Target: gamma carbonic anhydrase family protein from an unclassified Elusimicrobiota bacterium.

Target sequence, numbered from 1: MIREFGGHKPTIHPSAFVHETAEIIGKVTLEKNASVWPYCVLRGDIAEILIGEGTNIQDNTVIHTNEGKPSILGKGISVGHSVVLHGCTVKDHCIIGMGAILLDGTVVEEECIIGAGAVLSPNTKVAKGSMALGVPARVVRPLRLDEIEHILWNAQEYLRLSDAHRKTSRKIF

Starting antibody, VH and VL, each numbered sequentially from its own first residue: VH: EVKLEESGGGLVQPGGSMKLSCAASGFDFSEVSMDWVRQSPEKGLEWVAEIKPKSDNYAIHYAESVKGRFTVSRDDSKSSVYLQMNSLRAEDTGIYYCSGDLNQYWGQGTLVTVSA VL: QVVLTQSPGIMSASPGEKVTITCSASSSVSFLYWFQQKPGTSPKLWIYSTSRLISGVPARFRGSGSGTSYSLTISRMEAEDAATYYCQQRSTYPITFGGGTKLEIK

The two are predicted to dock like this:
């Protein structure tokens, strides 16, 4: 469902893929080729939510905000299943592992991988090109070149897969 | 600092055998794919073999020109990769490079000359 | 196997000229890689994943393309850019290189 709230309507680029079971409310912007997958909730009823070009938001992910703390995602990001993003910034070409939690004021710089189940405490900053893991998350090493390429490949695969869903997935009842 | 150092090259007769070694340091060797790439004036750069890390089940691939004659292996405890070369031919002559992480890392190369 | 055909095989350029080197693949690939090699040294990865510069590579270099058609462009030739450039694909085994383009200054 795509919903207006408080006089604010989501702005959704025509090329973006939004699954029918996703809830998108209020101050939400989806840029070119962004995708939002089943049962996601993007609730822009406080500060805004921005989903950059080619970013995919995978199944059951929740994105919310706080006053003065928008959730801003750059280009080519893969946000894994059941992630919680709350008032955080993720820059271009990252993977956010499934089940991760990014709390208010966190900043993940370009070309990072946040491990599955990791928890970024408020105001945590992850430097460009880092692997961060754990609860609480910490940077454990720089990424290898093959990991950076995997980030790019994964975003491309989700774009291809979203197109396949448009063409071949139909509601049955 | 990343370092790759090849050894074991030299002169060998056609039909002979030779084993190349590559010692690695400065990165997490056990998590990185390793390649052998050779170079000759006639063929330029030619990929020879790849061995994947443990996380990819040590999967191995060979160029068609060496399949059945060459064997790549690795020893993660020694941070080393090896190339066993059998039934050598003149066209196997060249500089053999050890390389890793999508060919980001390169050694200085070791010369293999196959000549009667 | 995927055959990579580079063009031209050899070329010269004066300082400040725009240089374009092409790499044509016999079938579609996902990403293309470029290597620079100077005499007496090992190849250096220069551009990875089609368009991304390795750290330290001058901004005058640009990679582009998709499918079967790829290029490396130098916006303004400098003397230090004289080298042999190789393209590579890793999408389909065996991994293959192009035949190289020798770029000379002047």
């Amino acid at each position: 469902m795509i919903r207006e709230f408080g006089g604010h309507k989501p702005t959704i680029h025509p090329s973006a893929f939004v699954h029918e079971t996703a809830e998108i409310i209020g101050k939400v912007t989806l840029e070119k080729n962004a995708s939002v997958w089943p049962y996601c909730v993007l609730r822009g009823d406080i500060a805004e939510i921005l989903i950059g070009e080619g970013t995919n938001i995978q199944d059951n992910t929740v994105i919310h905000t706080n006053e003065g703390k928008p959730s801003i995602l750059g280009k080519g990001i893969s946000v894994g299943h059941s992630v919680v993003l709350h008032g955080c910034t993720v820059k271009d070409h990252c993977i956010i592992g499934m089940g991760a939690i990014l709390l208010d004021g966190t900043v993940v710089e370009e070309e990072c991988i946040i491990g599955a189940g990791a928890v970024l405490s408020p105001n945590t900053k992850v430097a460009k090109g880092s692997m961060a893991l754990g609860v609480p998350a910490r940077v454990v090493r720089p990424l290898r070149l093959d990991e950076i390429e995997h980030i790019l490949w994964n975003a491309q695969e989700y774009l291809r897969l979203s197109d396949a869903h448009r063409k071949t997935s139909r509601k049955i009842f | 600092e990343v370092k790759l150092e090849e050894s074991g090259g030299g002169l060998v007769q056609p039909g002979g055998s030779m084993k190349l070694s590559c010692a690695a340091s400065g990165f997490d060797f056990s998590e990185v794919s390793m390649d052998w790439v050779r170079q000759s004036p006639e063929k330029g750069l030619e990929w020879v073999a790849e061995i994947k890390p443990k996380s990819d089940n040590y999967a191995i691939h060979y160029a068609e020109s060496v399949k059945g004659r060459f064997t790549v292996s690795r020893d993660d405890s020694k941070s080393s990769v090896y190339l066993q070369m059998n039934s050598l031919r003149a066209e196997d002559t060249g500089i053999y490079y050890c390389s890793g992480d999508l060919n980001q890392y390169w050694g200085q190369g070791t010369l293999v000359t196959v000549s009667a | 196997q995927v055959v990579l055909t580079q063009s031209p095989g050899i070329m010269s350029a004066s300082p400040g000229e725009k240089v374009t080197i092409t790499c044509s693949a016999s079938s579609s690939v996902s990403f293309l890689y470029w290597f620079q090699q100077k005499p007496g040294t090992s190849p250096k990865l220069w551009i990875y994943s089609t368009s991304r510069l390795i750290s330290g590579v001058p901004a005058r270099f640009r990679g582009s393309g998709s499918g079967t058609s790829y290029s490396l462009t130098i916006s303004r030739m400098e003397a230090e850019d004289a080298a042999t450039y190789y393209c590579q694909q890793r999408s389909t085994y065996p991994i293959t290189f192009g035949g190289g383009t020798k770029l000379e200054i002047k």

Every structure and every binding effect described here is computed from structure-based predictions; none has been measured.

We would like to know, if possible, whether the candidate VH E31Q + VL F31R should be considered a downgrade from the working design, which at this point is the starting antibody.

Prediction: Yes, a downgrade; it ranks worse, and the working design is unchanged. VH Glu31, in CDR-H1, makes a hydrogen bond through its backbone to target Arg144, and Gln31 keeps only slight contact there. VL Phe31, in CDR-L1, lies against target Glu149, Leu152, Trp153 and Gln156. Arg31 makes a salt bridge with Glu149 instead, and VL Tyr48 gains a hydrogen bond to target Glu111. Plausibly, one new charge pair does not repay the loss of a broad aromatic contact, though the two mutations are not separated.

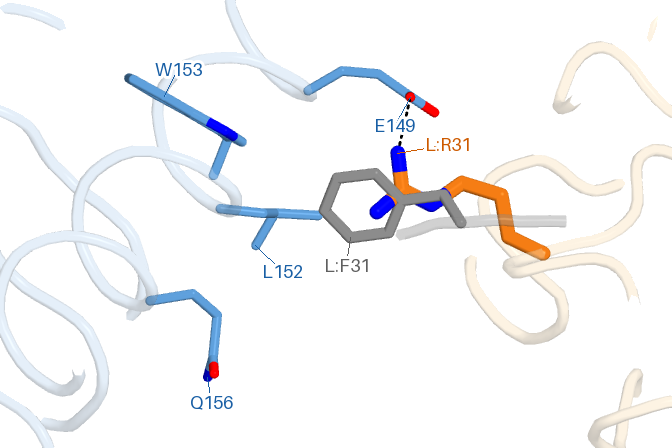
VL F31R, with the old side chain in gray, the new one in orange and target Glu149, Leu152, Trp153 and Gln156 in blue. The close-ups each come from a single predicted structure, whose polar contacts are dashed; a bond that most other predictions lack is treated as absent in the text.

For my report I need a short answer, if you would be so kind: what is the expected effect of VL S49D + VL R52I on binding?

Prediction: Expected to diminish binding, by a large margin; neither mutation is kept. Both positions are in CDR-L2. In the working design Ser49 hydrogen-bonds to target Glu149, while Arg52 forms a salt bridge with target Glu111 and lies against Leu152. The model finds no reliable placement for the candidate, so its new contacts cannot be read. A likely reason is charge: Asp49 brings a negative group towards Glu149, and Ile52 cannot pair with Glu111.

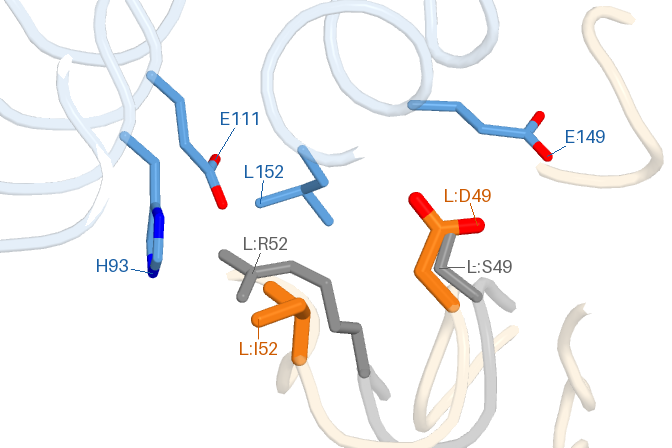
VL S49D and R52I beside target His93, Glu111, Glu149 and Leu152.

Is the VH D101L + VL Y48P candidate worth synthesizing if the goal is tighter binding?

Prediction: No, it probably binds far worse, and the working design stands. VH Asp101, in CDR-H3, uses its side chain to hydrogen-bond to the backbone of target Leu145 and Asp146, but its negative charge also sits close to that of Asp146. VL Tyr48, a framework residue beside CDR-L2, packs against Leu145. The candidate has no dependable predicted pose. Proline lacks tyrosine's aromatic ring and stiffens the chain, which may contribute, but the pair cannot show which mutation does the harm.

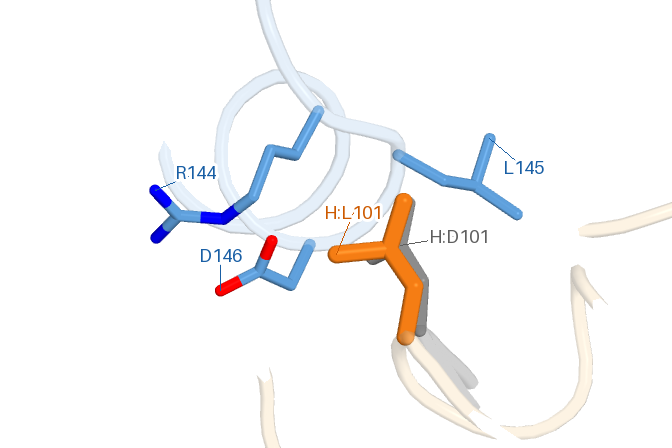
VH D101L, laid onto the earlier design's pose, near target Arg144, Leu145 and Asp146.

Assuming the VH E31A + VH S33A + VL S30T candidate were built, would it beat the working design at binding the target?

Prediction: Most likely, yes; it ranks better, and all three mutations are carried forward. In CDR-H1, Ala31 now packs against target Arg144, where Glu31 had made a backbone hydrogen bond. Position 33 has no steady target contact before or after. In CDR-L1, Thr30 lightly touches target Trp153 and Gln156, which Ser30 did not, and VL Ile54 newly packs on Leu145. The extra nonpolar contact may help, but the gain belongs to the trio, not to any one member.

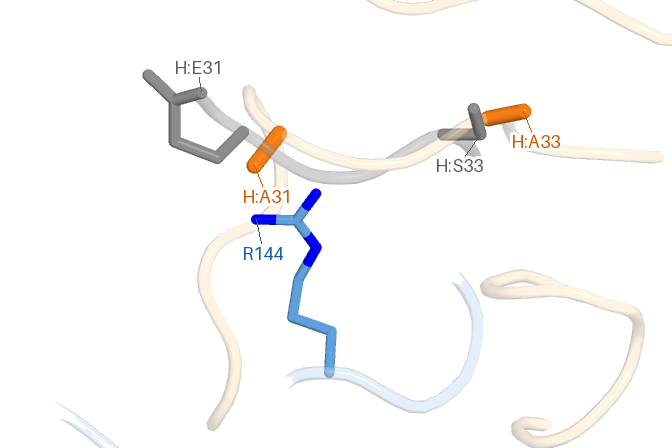
VH E31A and S33A near target Arg144.

We would like to know, if possible, whether the candidate VH L102F + VL T30S + VL R52Y should be considered a downgrade from the working design.

Prediction: Yes, a downgrade, and a large one; nothing is carried forward. In CDR-H3, Phe102 covers the same target residues as Leu102: Leu145, Asp146 and Glu149. Ser30 touches Trp153 and Gln156 as lightly as Thr30 did. Tyr52 still packs on Leu152 but trades the salt bridge with Glu111 for contact and a hydrogen bond with target His93. VL Tyr48 gains a hydrogen bond to Glu111, yet contacts from VH Ala31, VH Asp101 and VL Ser49 disappear. Losing the charge pair is a plausible cost, though not an isolated one.

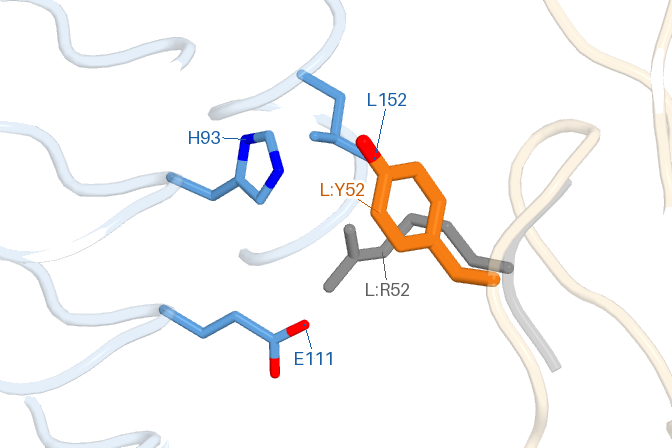
VL R52Y with target His93, Glu111 and Leu152.

For my report I need a short answer, please: what is the expected effect of VH D101R + VH L102I + VL T30D on binding?

Prediction: Expected to diminish binding greatly, so the working design remains. Asp101 hydrogen-bonds to the backbone of target Leu145 and Asp146, Leu102 packs on Leu145, Asp146 and Glu149, and VL Thr30 lightly touches Trp153 and Gln156. No trustworthy pose emerges for the candidate. Arg101 would remove the like charge near Asp146, so charge alone does not explain the result, and the three mutations cannot be told apart.

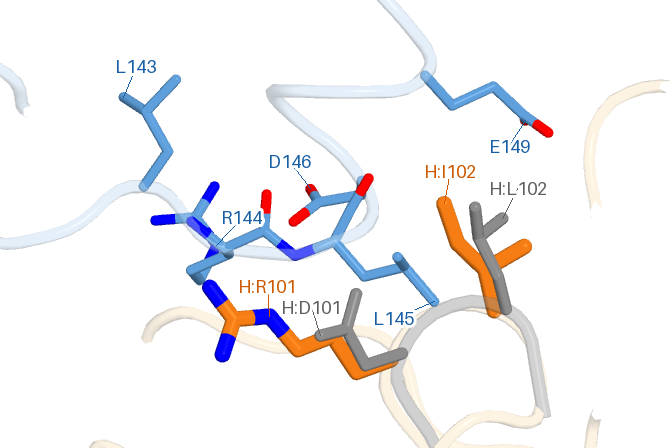
VH D101R and L102I, laid onto the earlier design's pose, near target Leu143, Arg144, Leu145, Asp146 and Glu149.

Is the VL Y48I + VL R52I + VL I54S candidate worth synthesizing if the goal is tighter binding?

Prediction: No, it probably binds far worse; the mutations are dropped. Tyr48 packs on target Leu145 and Ile148, and Ile48 keeps only Leu145. Ile52 still packs on Leu152 but loses Arg52's salt bridge with Glu111. In CDR-L2, Ser54 loses the contact Ile54 made with Leu145. Nearby, VL Tyr33 no longer packs on Glu149, and Ser49 loses its hydrogen bond there. The likely cause is the combined loss of nonpolar surface and a charge pair.

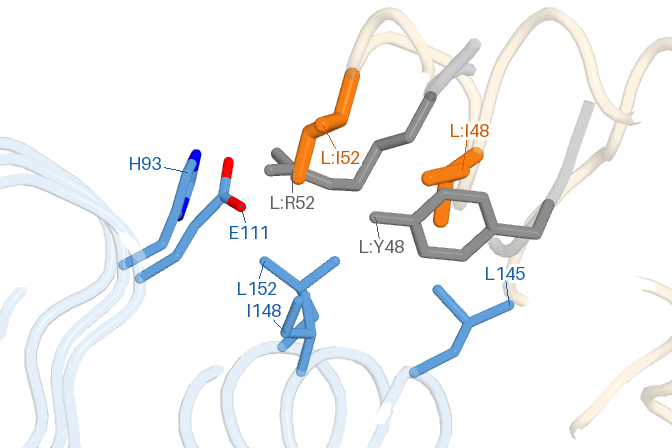
VL Y48I and R52I among target His93, Glu111, Leu145, Ile148 and Leu152.

Assuming the VH D101N + VL F31N + VL S49N candidate were built, would it beat the working design at binding the target?

Prediction: Probably not; it would fall far short, and the working design holds. Asn101 hydrogen-bonds to target Asp146 and packs on it, replacing Asp101's hydrogen bonds to the backbone of Leu145 and Asp146. Asn49 keeps the hydrogen bond to Glu149 and adds contact with Leu152. Asn31, however, has no steady contact where Phe31 had covered Glu149, Leu152, Trp153 and Gln156. VH Val32 takes over from Ala31 against Arg144, and VL Ile54 leaves Leu145. The loss of the aromatic ring is the most visible deficit, and plausibly the main one.

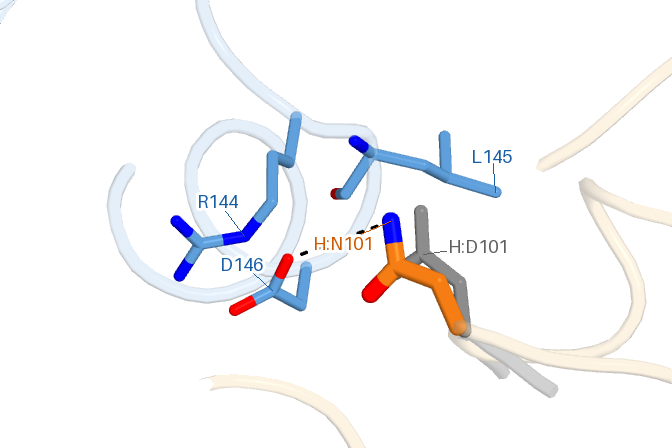
VH D101N near target Arg144, Leu145 and Asp146.

We would like to know, if possible, whether the candidate VH L102S + VL S49H should be considered a downgrade from the working design.

Prediction: Yes, a steep downgrade; neither mutation is adopted. Leu102 packs on target Leu145, Asp146 and Glu149, and VL Ser49 hydrogen-bonds to Glu149. The candidate's pose is too uncertain to show what replaces them. Serine is smaller and more polar than leucine, so weaker packing in CDR-H3 is a reasonable suspicion, but His49 may share the blame.

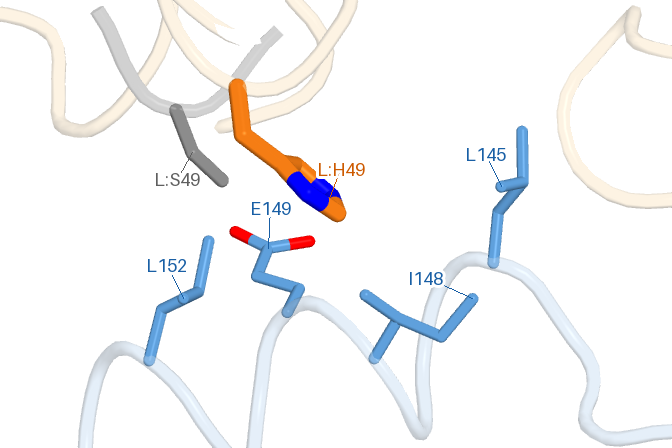
VL S49H near target Leu145, Ile148, Glu149 and Leu152.

A short answer for the report, if you would be so kind: what is the expected effect of VH D56K + VL L32M on binding?

Prediction: Expected to enhance binding; both mutations join the working design. Neither position, 56 in CDR-H2 or 32 in CDR-L1, has a steady target contact before or after. Around them, VL Thr30 now packs firmly on target Trp153 and Gln156, while VL Phe31 stops packing on Glu149 and VL Ser49 loses its hydrogen bond to Glu149. These mixed shifts do not explain the improvement, and the pair leaves open which mutation matters.

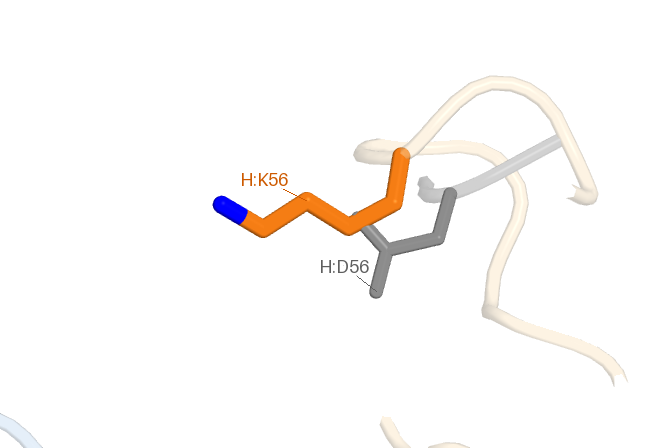
VH D56K, with no target residue close enough to be drawn.

Is the VL Y33R + VL S49N candidate worth synthesizing if the goal is tighter binding?

Prediction: No, it probably binds far worse, and the working design is kept. Tyr33, in CDR-L1, both hydrogen-bonds to target Glu149 and packs on it; Arg33 forms a salt bridge with it instead. Asn49 packs on Leu152, which Ser49 only grazed. Elsewhere, VL Phe31 leaves Gln156, Ile54 leaves Leu145, and Arg52 gives up Leu152 while gaining a hydrogen bond to His93. Perhaps the new charge pair cannot offset so much lost packing.

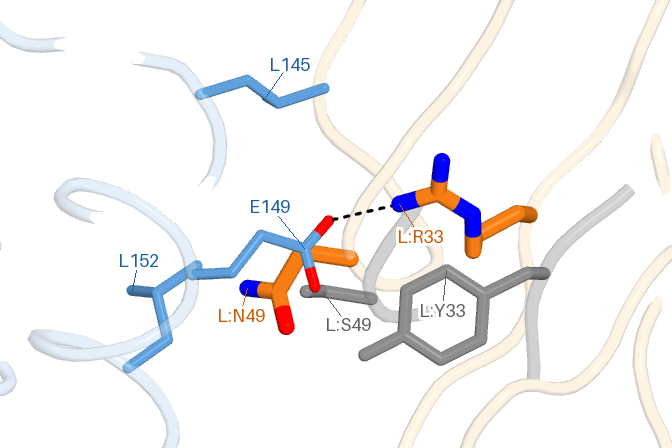
VL Y33R and S49N near target Leu145, Glu149 and Leu152.

Assuming the VH D101H + VL S49Q candidate were built, would it beat the working design at binding the target?

Prediction: Probably not; it would fall far short, so nothing changes. Asp101 hydrogen-bonds to the backbone of target Asp146 despite the like charge nearby. Ser49 makes only slight contact with Glu149 and Leu152. The candidate gives no clear pose, and the known contacts do not say which mutation is at fault. Both new side chains are bulkier, so poor fit is possible.

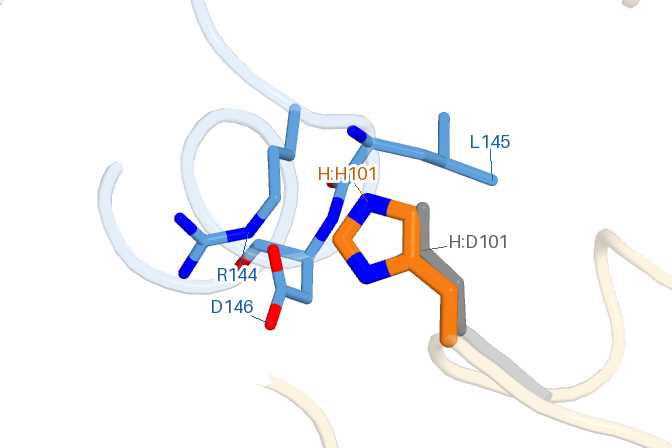
VH D101H, laid onto the earlier design's pose, near target Arg144, Leu145 and Asp146.

We would like to know, if possible, whether the candidate VH D101L + VH Q104A should be considered a downgrade from the working design.

Prediction: No, an upgrade; it ranks better, and both mutations are carried forward. Leu101 packs on target Leu145 and Asp146, giving up Asp101's hydrogen bond to the Asp146 backbone but also removing the like charge beside Asp146. Ala104, also in CDR-H3, only grazes Leu145, where Gln104 had packed. VH Ala31 no longer packs on Arg144. Relief of charge repulsion plus nonpolar contact with Leu145 is a plausible reason, although the two mutations were not tried apart.

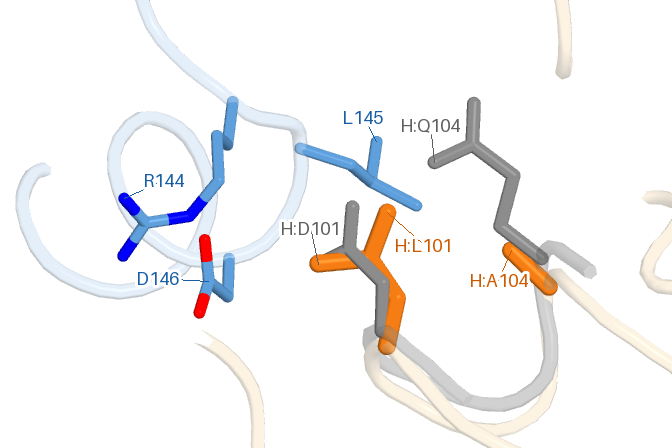
VH D101L and Q104A near target Arg144, Leu145 and Asp146.

In brief, for the report: what is the expected effect of VH L102N + VL F31I on binding?

Prediction: Expected to diminish binding sharply; the working design stays put. Leu102 packs on target Leu145, Asp146 and Glu149, and VL Phe31 on Leu152, Trp153 and Gln156. The candidate's placement is unreliable, so the replacements' contacts are unknown. Asparagine is more polar than leucine, and isoleucine has no aromatic ring; either change could weaken the packing.

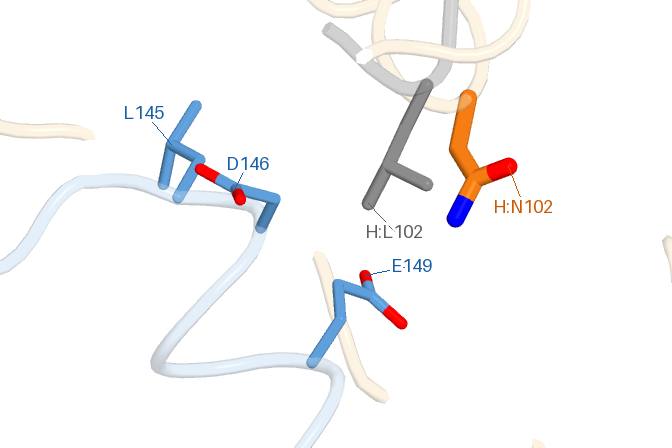
VH L102N near target Leu145, Asp146 and Glu149.

Is the VL T30S + VL R52Y candidate worth synthesizing if the goal is tighter binding?

Prediction: No, it probably binds far worse, and both mutations are set aside. Thr30 packs on target Trp153 and Gln156, while Arg52 pairs with Glu111 and packs on Leu152. No convincing pose is found for the candidate. Tyrosine carries no positive charge to pair with Glu111, which may be the larger loss, but Ser30 also gives up a methyl group.

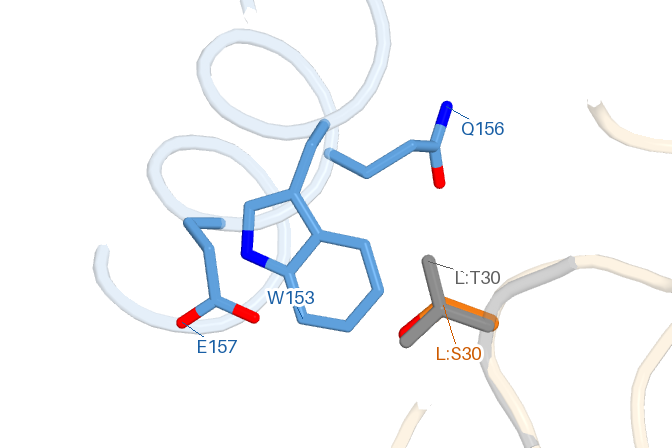
VL T30S, laid onto the earlier design's pose, near target Trp153, Gln156 and Glu157.

Assuming the VH L101N + VL F31V + VL R52D candidate were built, would it beat the working design at binding the target?

Prediction: Probably not; it would fall far short, and the working design survives intact. Leu101 packs on target Leu145 and Asp146, Phe31 on Leu152, Trp153 and Gln156, and Arg52 pairs with Glu111. The model cannot place the candidate with confidence. Asp52 would put a negative charge where a positive one faced Glu111, a likely source of repulsion, though all three mutations may contribute.

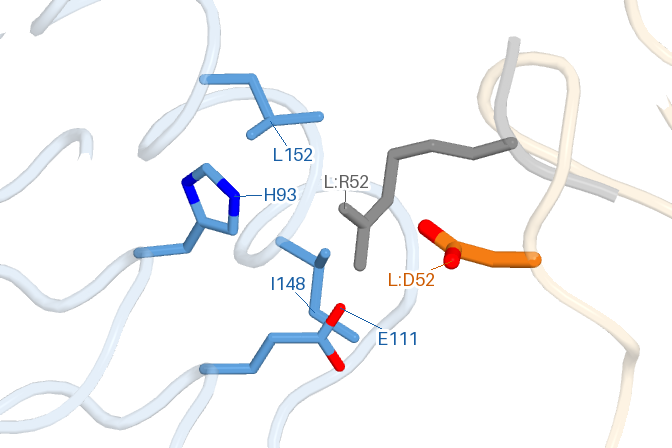
VL R52D near target His93, Glu111, Ile148 and Leu152.

We would like to know, if possible, whether the candidate VH L101S + VH L102E should be considered a downgrade from the working design.

Prediction: Yes, a severe downgrade; neither mutation is retained. Leu101 packs on target Leu145 and Asp146, and Leu102 on those two and Glu149. The candidate yields no firm pose. Ser101 offers less nonpolar surface, and Glu102 would bring a negative charge towards Asp146 and Glu149, so lost packing and repulsion are both plausible.

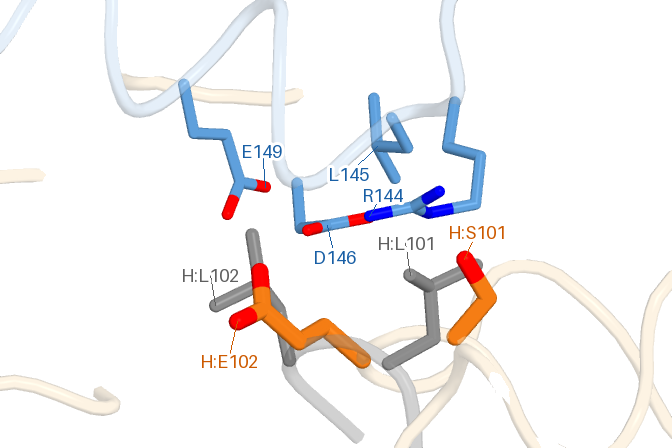
VH L101S and L102E near target Arg144, Leu145, Asp146 and Glu149.

The best design overall is therefore the working design carrying VH E31A, S33A, D56K, D101L and Q104A with VL S30T and L32M, predicted to be far better than the starting antibody: VH: EVKLEESGGGLVQPGGSMKLSCAASGFDFSAVAMDWVRQSPEKGLEWVAEIKPKSKNYAIHYAESVKGRFTVSRDDSKSSVYLQMNSLRAEDTGIYYCSGLLNAYWGQGTLVTVSA VL: QVVLTQSPGIMSASPGEKVTITCSASSSVTFMYWFQQKPGTSPKLWIYSTSRLISGVPARFRGSGSGTSYSLTISRMEAEDAATYYCQQRSTYPITFGGGTKLEIK

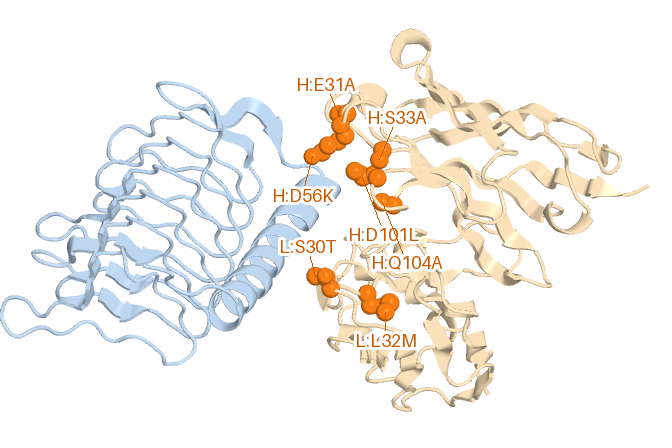
The whole final complex, with the target in pale blue, the binder in pale orange and the side chains that differ from the start as orange spheres.

What does this target want from a binder? The predictions favor nonpolar side chains facing target Leu145, with its acidic neighbors Asp146 and Glu149 kept clear of added negative charge. In VH, Leu102 is the steadiest choice: Phe, Ile, Ser, Asn and Glu all appear in candidates that rank far worse, always with other mutations. At VH 101, Leu is favored in the final setting, though it also appears in one failed pair; Asn, Arg, His and Ser appear only in losing candidates. At VH 31, small Ala belongs to a winning trio and Gln to a losing pair.

In VL, the predictions favor an aromatic Phe31 against Leu152, Trp153 and Gln156, Tyr33 at Glu149, and Tyr48 at Leu145. They also favor a positively charged Arg52 to pair with Glu111, and a nonpolar Ile54 near Leu145. Thr30 adds contact with Trp153 and Gln156. Ser49 is best left small: Asp, Asn, His and Gln all appear in losing candidates, even though its hydrogen bond to Glu149 proves dispensable.

What to avoid is trading broad packing for a single polar or charged contact, or removing Arg52's positive charge. Most of these lessons rest on mutations tried together, so each is a well-supported suspicion, not a settled rule. The benefit of VH Lys56 and VL Met32, which do not touch the target, remains unexplained.